A minibinder for an Asp23/Gls24 family envelope stress response protein

The starting design is a 76-residue minibinder that lays its first strand alongside a strand of the target, an Asp23/Gls24 family envelope stress response protein from Eubacteriales.

Target sequence: MSELKQQVKNRYASFIASICNNAIEKTVGISKESNLVKSRIARNMLKDKNVHVYFDDNNIIIDMYVNVDFGISIPEVVCSLQELIKNDVEKETSFSVKQININVTNINL

Starting design: SNISIKLTKEWEEDKTIPTVEVGIDNLVIIVEREYEGDSLKVKLIVQVGPPDDRDETVFDITNEQAEAVLKALLGN

Here is the predicted structure of the unmutated complex.
């Protein structure tokens, strides 16, 4: 069984989550879900909790929660987001993105 | 009505495998795509019922039919 130190995984997971949320900011019509945390203090400690990263050796699976603006083409915009994330993560890290799951939590009116 | 939308993109070798799941209350519609060799297989999966007691029906469809279904559900 491969032994990956938990501290290393936590650092890469946080870094990858920040890449994902930066990609959200670049994508018109999508915003990150922020309703996951109610406490001001917990919010600061749990930023980027809308992104979960799972490691399988050098492959990763990204599971994300987002809101989308009413009236956008969800399939087209989400596809663009997924391709941007894959490109940025693989450019900034040595990991290969195996899968990106985008969960649409709300539609912004 | 409660709507949930999940779009999955998976990269396997030189191919991408997109899956879209749309849930509306006790109705879940899944468009699942899978390569068998160079042939793209597309399934429309319709599930009806509560999460722990759903009935499922599976249709083999064309990718054109899948895009039409997704357009009807998600707009565009």
């Amino acid at each position: 069984m491969s032994e990956l130190k938990q501290q290393v995984k936590n650092r890469y997971a946080s870094f990858i989550a920040s890449i994902c949320n930066n990609a959200i900011e670049k994508t018109v019509g999508i915003s990150k879900e922020s309703n996951l945390v109610k406490s001001r203090i917990a919010r600061n400690m749990l930023k980027d909790k809308n992104v979960h990263v799972y490691f399988d050796d050098n492959n990763i699976i990204i599971d994300m929660y987002v809101n989308v603006d009413f009236g956008i083409s969800i399939p087209e915009v989400v596809c663009s987001l997924q391709e941007l994330i894959k490109n940025d993560v693989e450019k900034e890290t040595s990991f290969s993105v195996k899968q990106i799951n985008i969960n649409v939590t709300n539609i912004n009116l | 009505s409660n709507i949930s939308i999940k779009l999955t993109k998976e990269w396997e070798e030189d191919k991408t495998i997109p899956t879209v799941e749309v849930g509306i209350d006790n109705l879940v519609i899944i468009v699942e795509r899978e390569y068998e060799g160079d042939s793209l297989k597309v399934k429309l999966i319709v599930q009806v019922g509560p999460p722990d007691d759903r009935d499922e029906t599976v249709f083999d469809i064309t990718n054109e039919q899948a895009e039409a279904v997704l357009k009807a559900l998600l707009g565009n």

Binder residues I5, L7, K9 and W11 make backbone hydrogen bonds to target V104, I102, I100 and K98 respectively, an antiparallel pairing. Binder I5 also rests against target V104, while the others reach a target helix: L7 meets V78, K9 lies along Q82 and forms a salt bridge with E83, and W11 sits between helix and strand. The intervening binder residues K6, T8 and E10 lie over target N101 and Q99. At the binder's C-terminus, L74 touches target P75 and N76 hydrogen bonds to target S73.

All structures and shifts in binding described here are computed predictions, unchecked by experiment. Each trial modifies the parent sequence, meaning the best design up to that point.

Trial 1. E10D/W11K is predicted to destabilize the complex severely. In the parent sequence, E10 lies against target Q99, and the W11 indole nestles among target Q82, K86, V97, Q99 and I100. The variant cannot be placed reliably. Trading a broad ring for a positive charge near target K86 is a plausible cause, but this trial cannot separate the two substitutions.

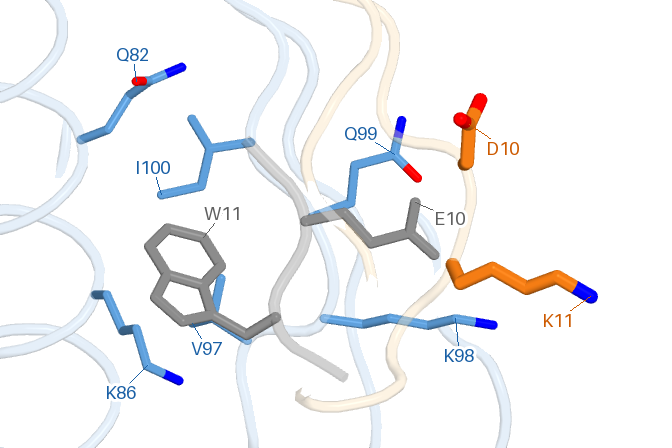
E10D/W11K laid onto the parent's pose near target Q82, K86, V97 and Q99, with old side chains gray, new ones orange and target residues blue. Throughout, dashed lines are the polar contacts of just the one model drawn; the discussion ignores those that don't recur across predictions.

Trial 2. L7K is far inferior by the score. The leucine, midway along the pairing strand, contacts target V78, while its backbone bonds to target Q82 and I102. With lysine no dependable binding mode emerges, probably because a charged amine would have to shed its water in a largely nonpolar site.

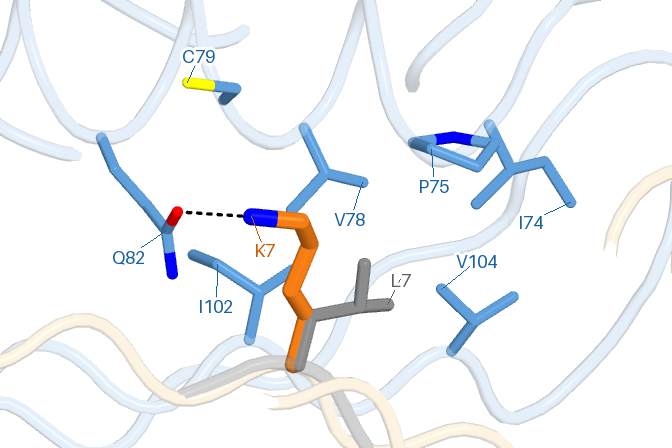
L7K beside target I74, V78, Q82 and I102.

Trial 3. I5H is predicted to destabilize the complex greatly. The isoleucine covers target V104 at one end of the strand pairing, and with histidine the binder's position becomes uncertain. A flat, polar imidazole is presumably a poor replacement for a branched hydrocarbon that both favors a strand and fits against valine.

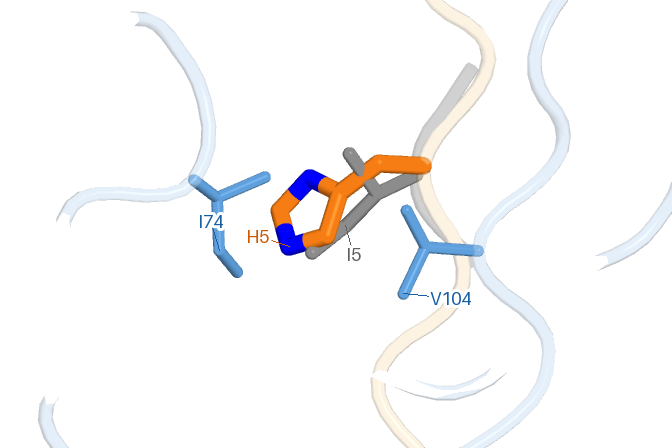
I5H with target I74 and V104.

Trial 4. W11H comes out far inferior by the score, and the model offers no trustworthy arrangement of the chains. Histidine keeps an aromatic ring and a ring NH, but it is smaller and more polar than tryptophan. It likely cannot span the space from target Q82 and K86 across to V97 and I100.

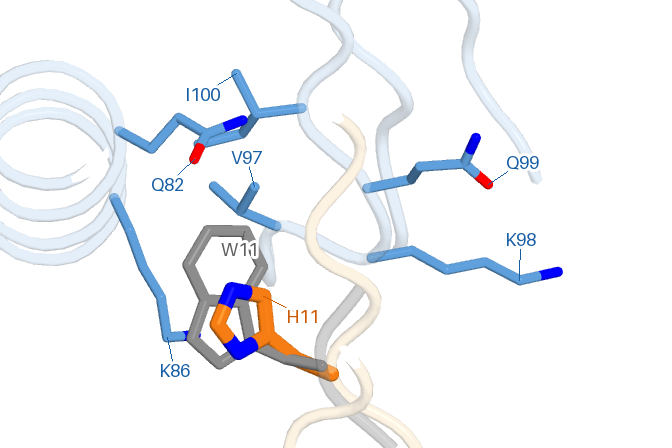
W11H among target Q82, K86, V97 and I100.

Trial 5. L7P is predicted to destabilize the complex sharply. The parent's leucine pairs with target I102 through its backbone, whereas proline has no amide hydrogen to donate and fits badly within a regular strand. The variant has no well-defined placement, as one might expect if both the pairing and the packing against target V78 are disturbed.

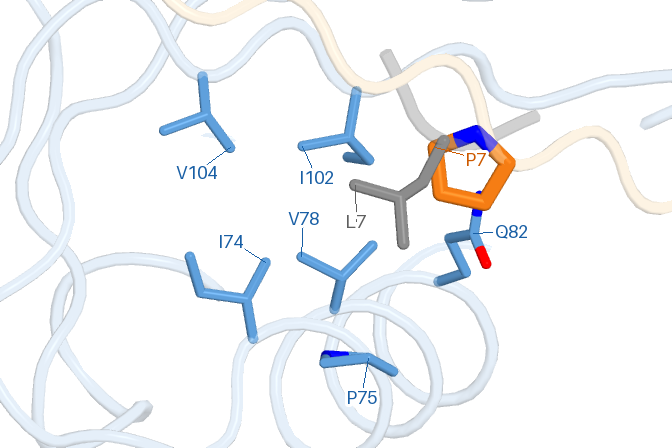
L7P near target V78, Q82 and I102.

Trial 6. L74W is much inferior by the score. This leucine, at the end of the binder's helix, leans on the ring of target P75. With tryptophan the complex is no longer modelled with confidence. The site may have too little room for an indole, hydrophobic though it is.

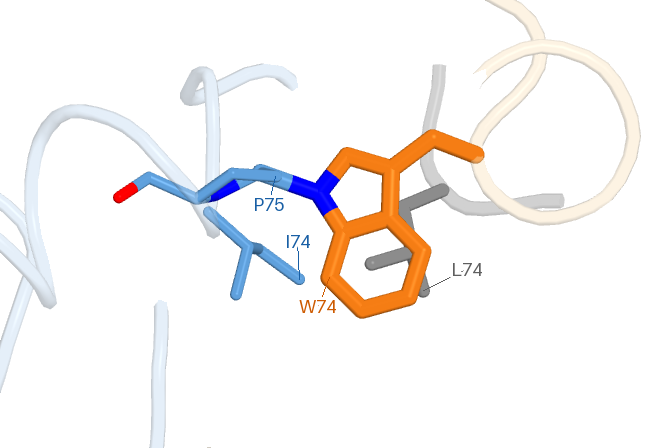
Binder L74W next to target I74 and P75.

Trial 7. W11V is predicted to destabilize the complex strongly, leaving the docking unresolved. Valine is nonpolar and well suited to a strand, but much too short to cover the indole's footprint from target K86 to I100. Taken with the histidine result, this suggests that the site needs a large surface.

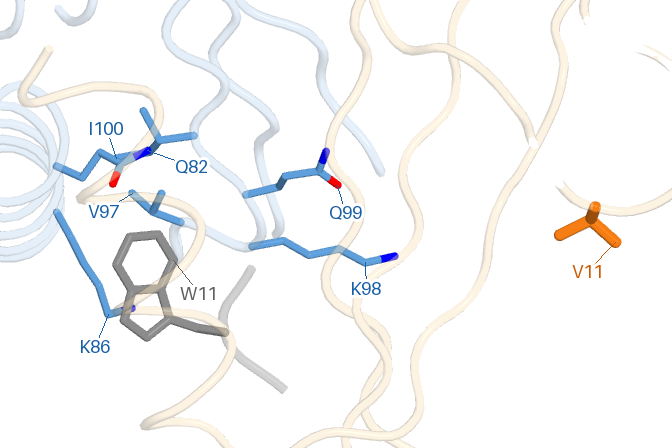
W11V superposed on the parent's pose, with target Q82, K86, V97 and I100.

Trial 8. K6T/T8S is about level by the score, so the starting design remains the parent sequence. Binder position 6 exchanges packing against target N101 for a hydrogen bond to target N103. Position 8 gives up its packing on target Q99 and N101 but still hydrogen bonds to N101. This face of the strand seems tolerant of small polar residues, although opposing effects could be cancelling.

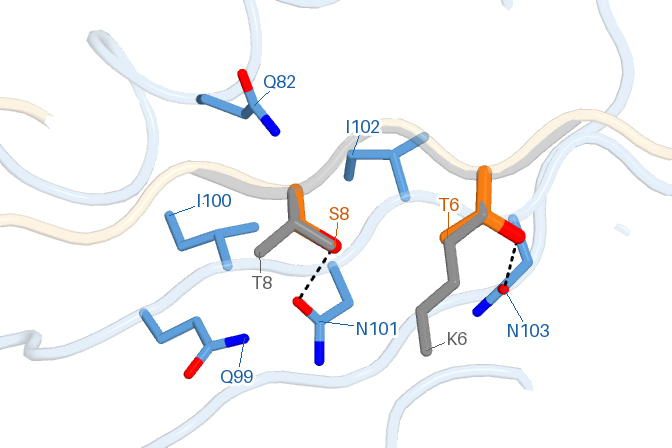
K6T/T8S across from target Q99, N101 and N103.

Trial 9. D14G/N26D is superior by the score and becomes the parent sequence. Both positions are in binder loops, and neither has a persistent contact with the target before or after, so the contacts do not explain the gain. Glycine may ease a turn, or the relocated negative charge may help, but neither substitution can be credited alone.

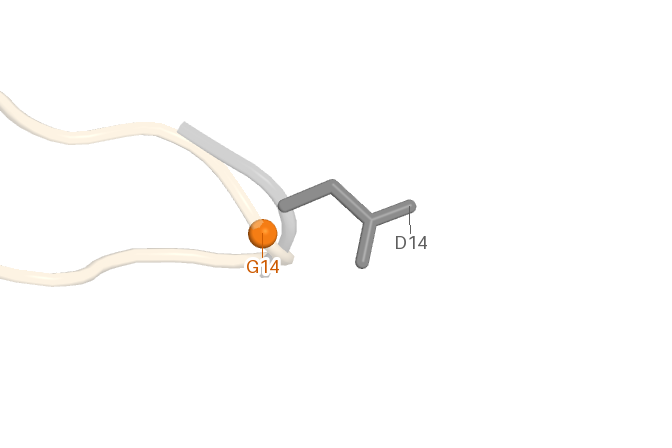
D14G in the binder, with no target residue near enough to draw.

Trial 10. L74Y/N76K is predicted to destabilize the complex severely. In the parent sequence these residues touch target P75 and hydrogen bond to target S73, respectively; the variant has no convincing bound position. Tyrosine may crowd the proline, as suspected for tryptophan, though the new lysine could contribute too.

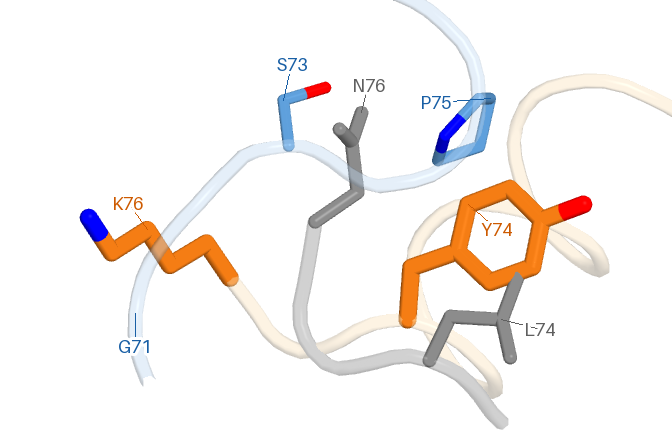
L74Y/N76K overlaid on the parent's pose beside target G71, S73 and P75.

Trial 11. N76Y is predicted to stabilize the complex greatly and is carried forward. The binder's terminal residue loses its hydrogen bond to target S73 and instead lies across target I72, S73 and P75. Binder L74 also gains contact with target I74. A ring covering this partly nonpolar patch is probably worth more than a peripheral hydrogen bond for which water competes.

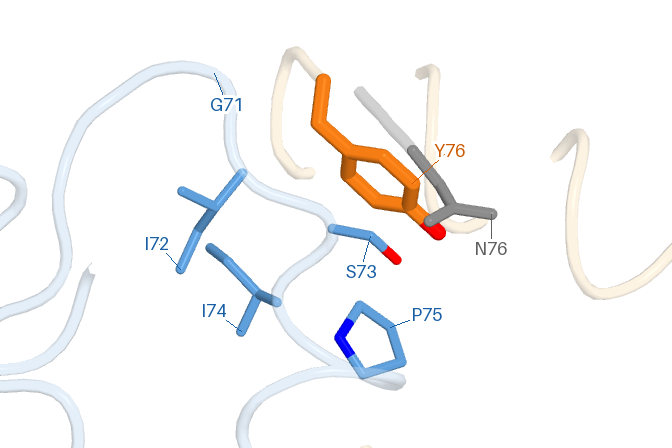
N76Y against target I72, S73, I74 and P75.

Trial 12. L74F is inferior by the score. Phenylalanine still contacts target I74 and P75, as leucine does, but binder L7 loses its contact with target I74. The larger ring may disturb the surrounding packing, which would fit the poor showing of the tryptophan and tyrosine variants at this position.

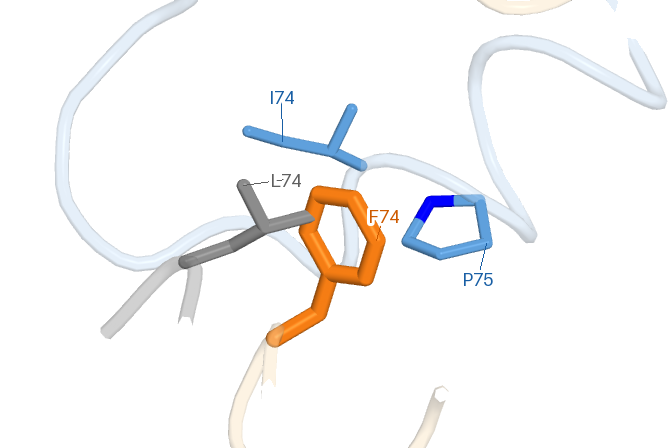
Binder L74F alongside target I74 and P75.

Trial 13. Y76I is predicted to destabilize the complex by a wide margin. Where tyrosine spreads over target I72, S73 and P75, isoleucine only grazes the target stretch from G71 to I74. Hydrophobicity alone appears insufficient here, and the reach and flat face of the ring are the likelier assets.

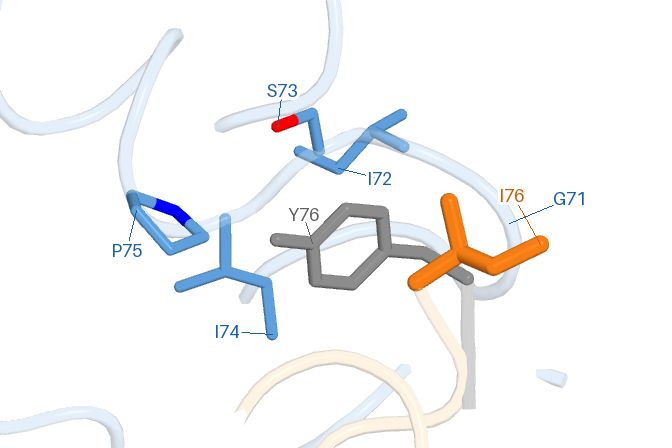
Y76I by the target segment from G71 to P75.

Trial 14. E10Y is predicted to stabilize the complex and joins the parent sequence. Both side chains rest on target Q99, and the new contact appears elsewhere, between V20 on the binder's second strand and target P75. Tyrosine favors strands more than glutamate does and offers the glutamine a broader surface, so it may help the whole sheet settle.

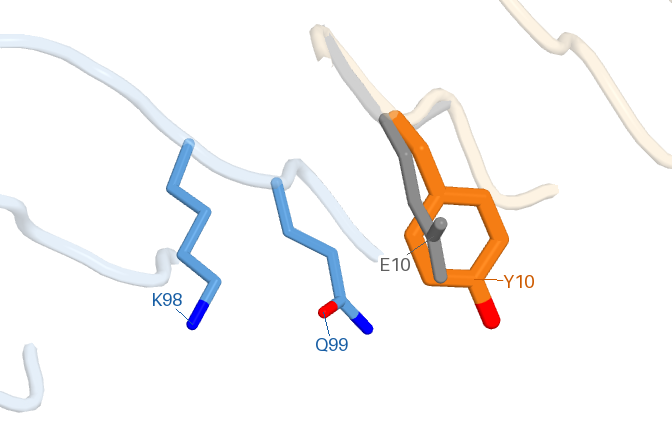
E10Y with target K98 and Q99.

Trial 15. T8Q/W11Y is far inferior by the score. The parent's W11 by now also hydrogen bonds to target E83. Tyrosine keeps the backbone pairing and contacts target K86, V97, K98 and I100, but lets go of Q82, E83 and Q99. Binder Q8 touches target N101 without threonine's hydrogen bond or its contact with target Q99. Binder Y10 gains a hydrogen bond to that glutamine, yet binder K6, K9 and V20 part from target N101, C79 and P75 respectively. A looser hold on the target helix would fit the other replacements of W11, but T8Q may share the blame.

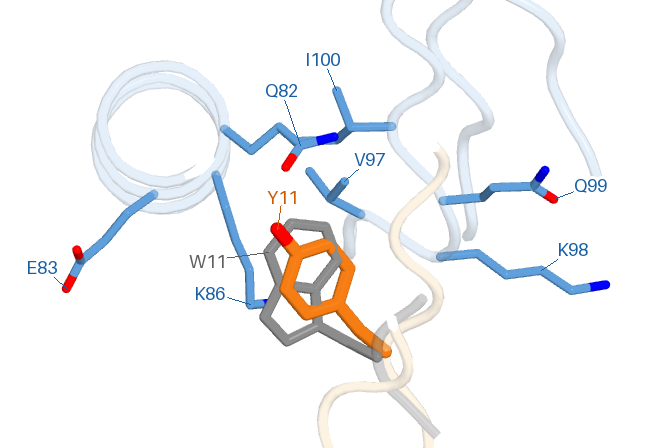
W11Y amid target Q82, E83, K86, V97 and I100.

Trial 16. L7I is predicted to destabilize the complex. Isoleucine retains the packing on target I74 and V78 and the backbone hydrogen bonds. Elsewhere, binder P18 takes the place of K9 against target C79, binder W11 loses its hydrogen bond to target E83, and binder V20 leaves target P75. Branching closer to the backbone may shift how the sheet sits on the helix.

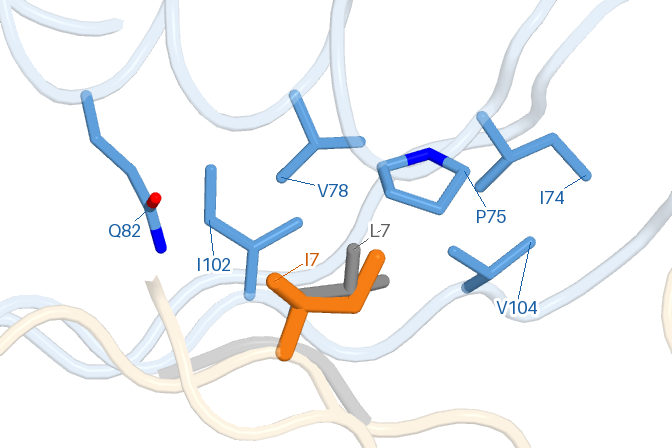
L7I facing target I74, V78, Q82 and I102.

Trial 17. K9M proves inferior by the score. Methionine preserves lysine's packing along target C79 and Q82 and the backbone bond to target I100, but cannot form the salt bridge with target E83. The hydrogen bond from binder W11 to E83 also goes, as does binder V20's contact with target P75. The lysine's charge therefore seems to add something that its hydrocarbon stem cannot supply.

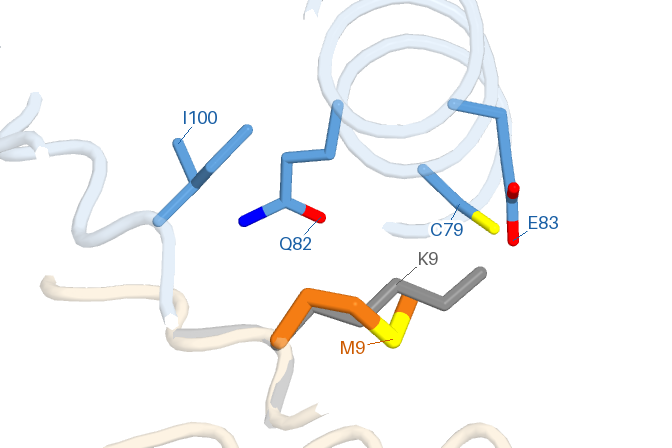
K9M near target C79, Q82, E83 and I100.

Trial 18. L7R is predicted to destabilize the complex drastically. The parent's leucine is tucked against target I74 and V78, and with arginine no reliable complex is found. As with lysine, the likely difficulty is housing a long, charged side chain among nonpolar neighbors.

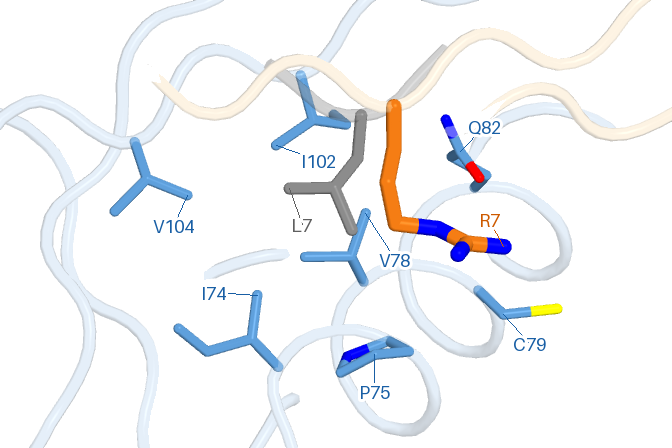
L7R among target I74, P75, V78 and I102.

The best design overall carries E10Y/D14G/N26D/N76Y and is far superior to the starting design by the score, with a confidently predicted interface.

Final design: SNISIKLTKYWEEGKTIPTVEVGIDDLVIIVEREYEGDSLKVKLIVQVGPPDDRDETVFDITNEQAEAVLKALLGY

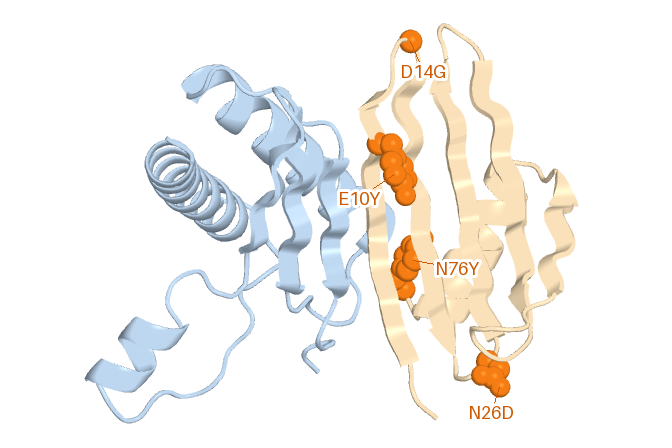
The whole final complex, with the target pale blue, the binder pale orange and the side chains that differ from the start as orange spheres.

The predictions favor a binder strand that pairs with target K98 through V104 and presents closely fitted side chains on one face. That means isoleucine at binder position 5 against target V104, leucine at 7 against target I74 and V78, lysine at 9 for target E83, and tryptophan at 11 bridging the target's helix and strand. The other face seems more forgiving: small polar residues are tolerated together at binder positions 6 and 8, and tyrosine is preferred to glutamate at 10, over target Q99.

They also favor covering the target patch from I72 to P75, with leucine at binder position 74 and tyrosine at 76, supported by binder V20 and L70. The loop pair D14G/N26D helps for reasons the contacts do not reveal. By these predictions, the things to avoid in the binder are histidine at 5, charge, proline or even altered branching at 7, loss of the positive charge at 9, a smaller side chain at 11, aromatic bulk at 74, and a short aliphatic group in place of the ring at 76.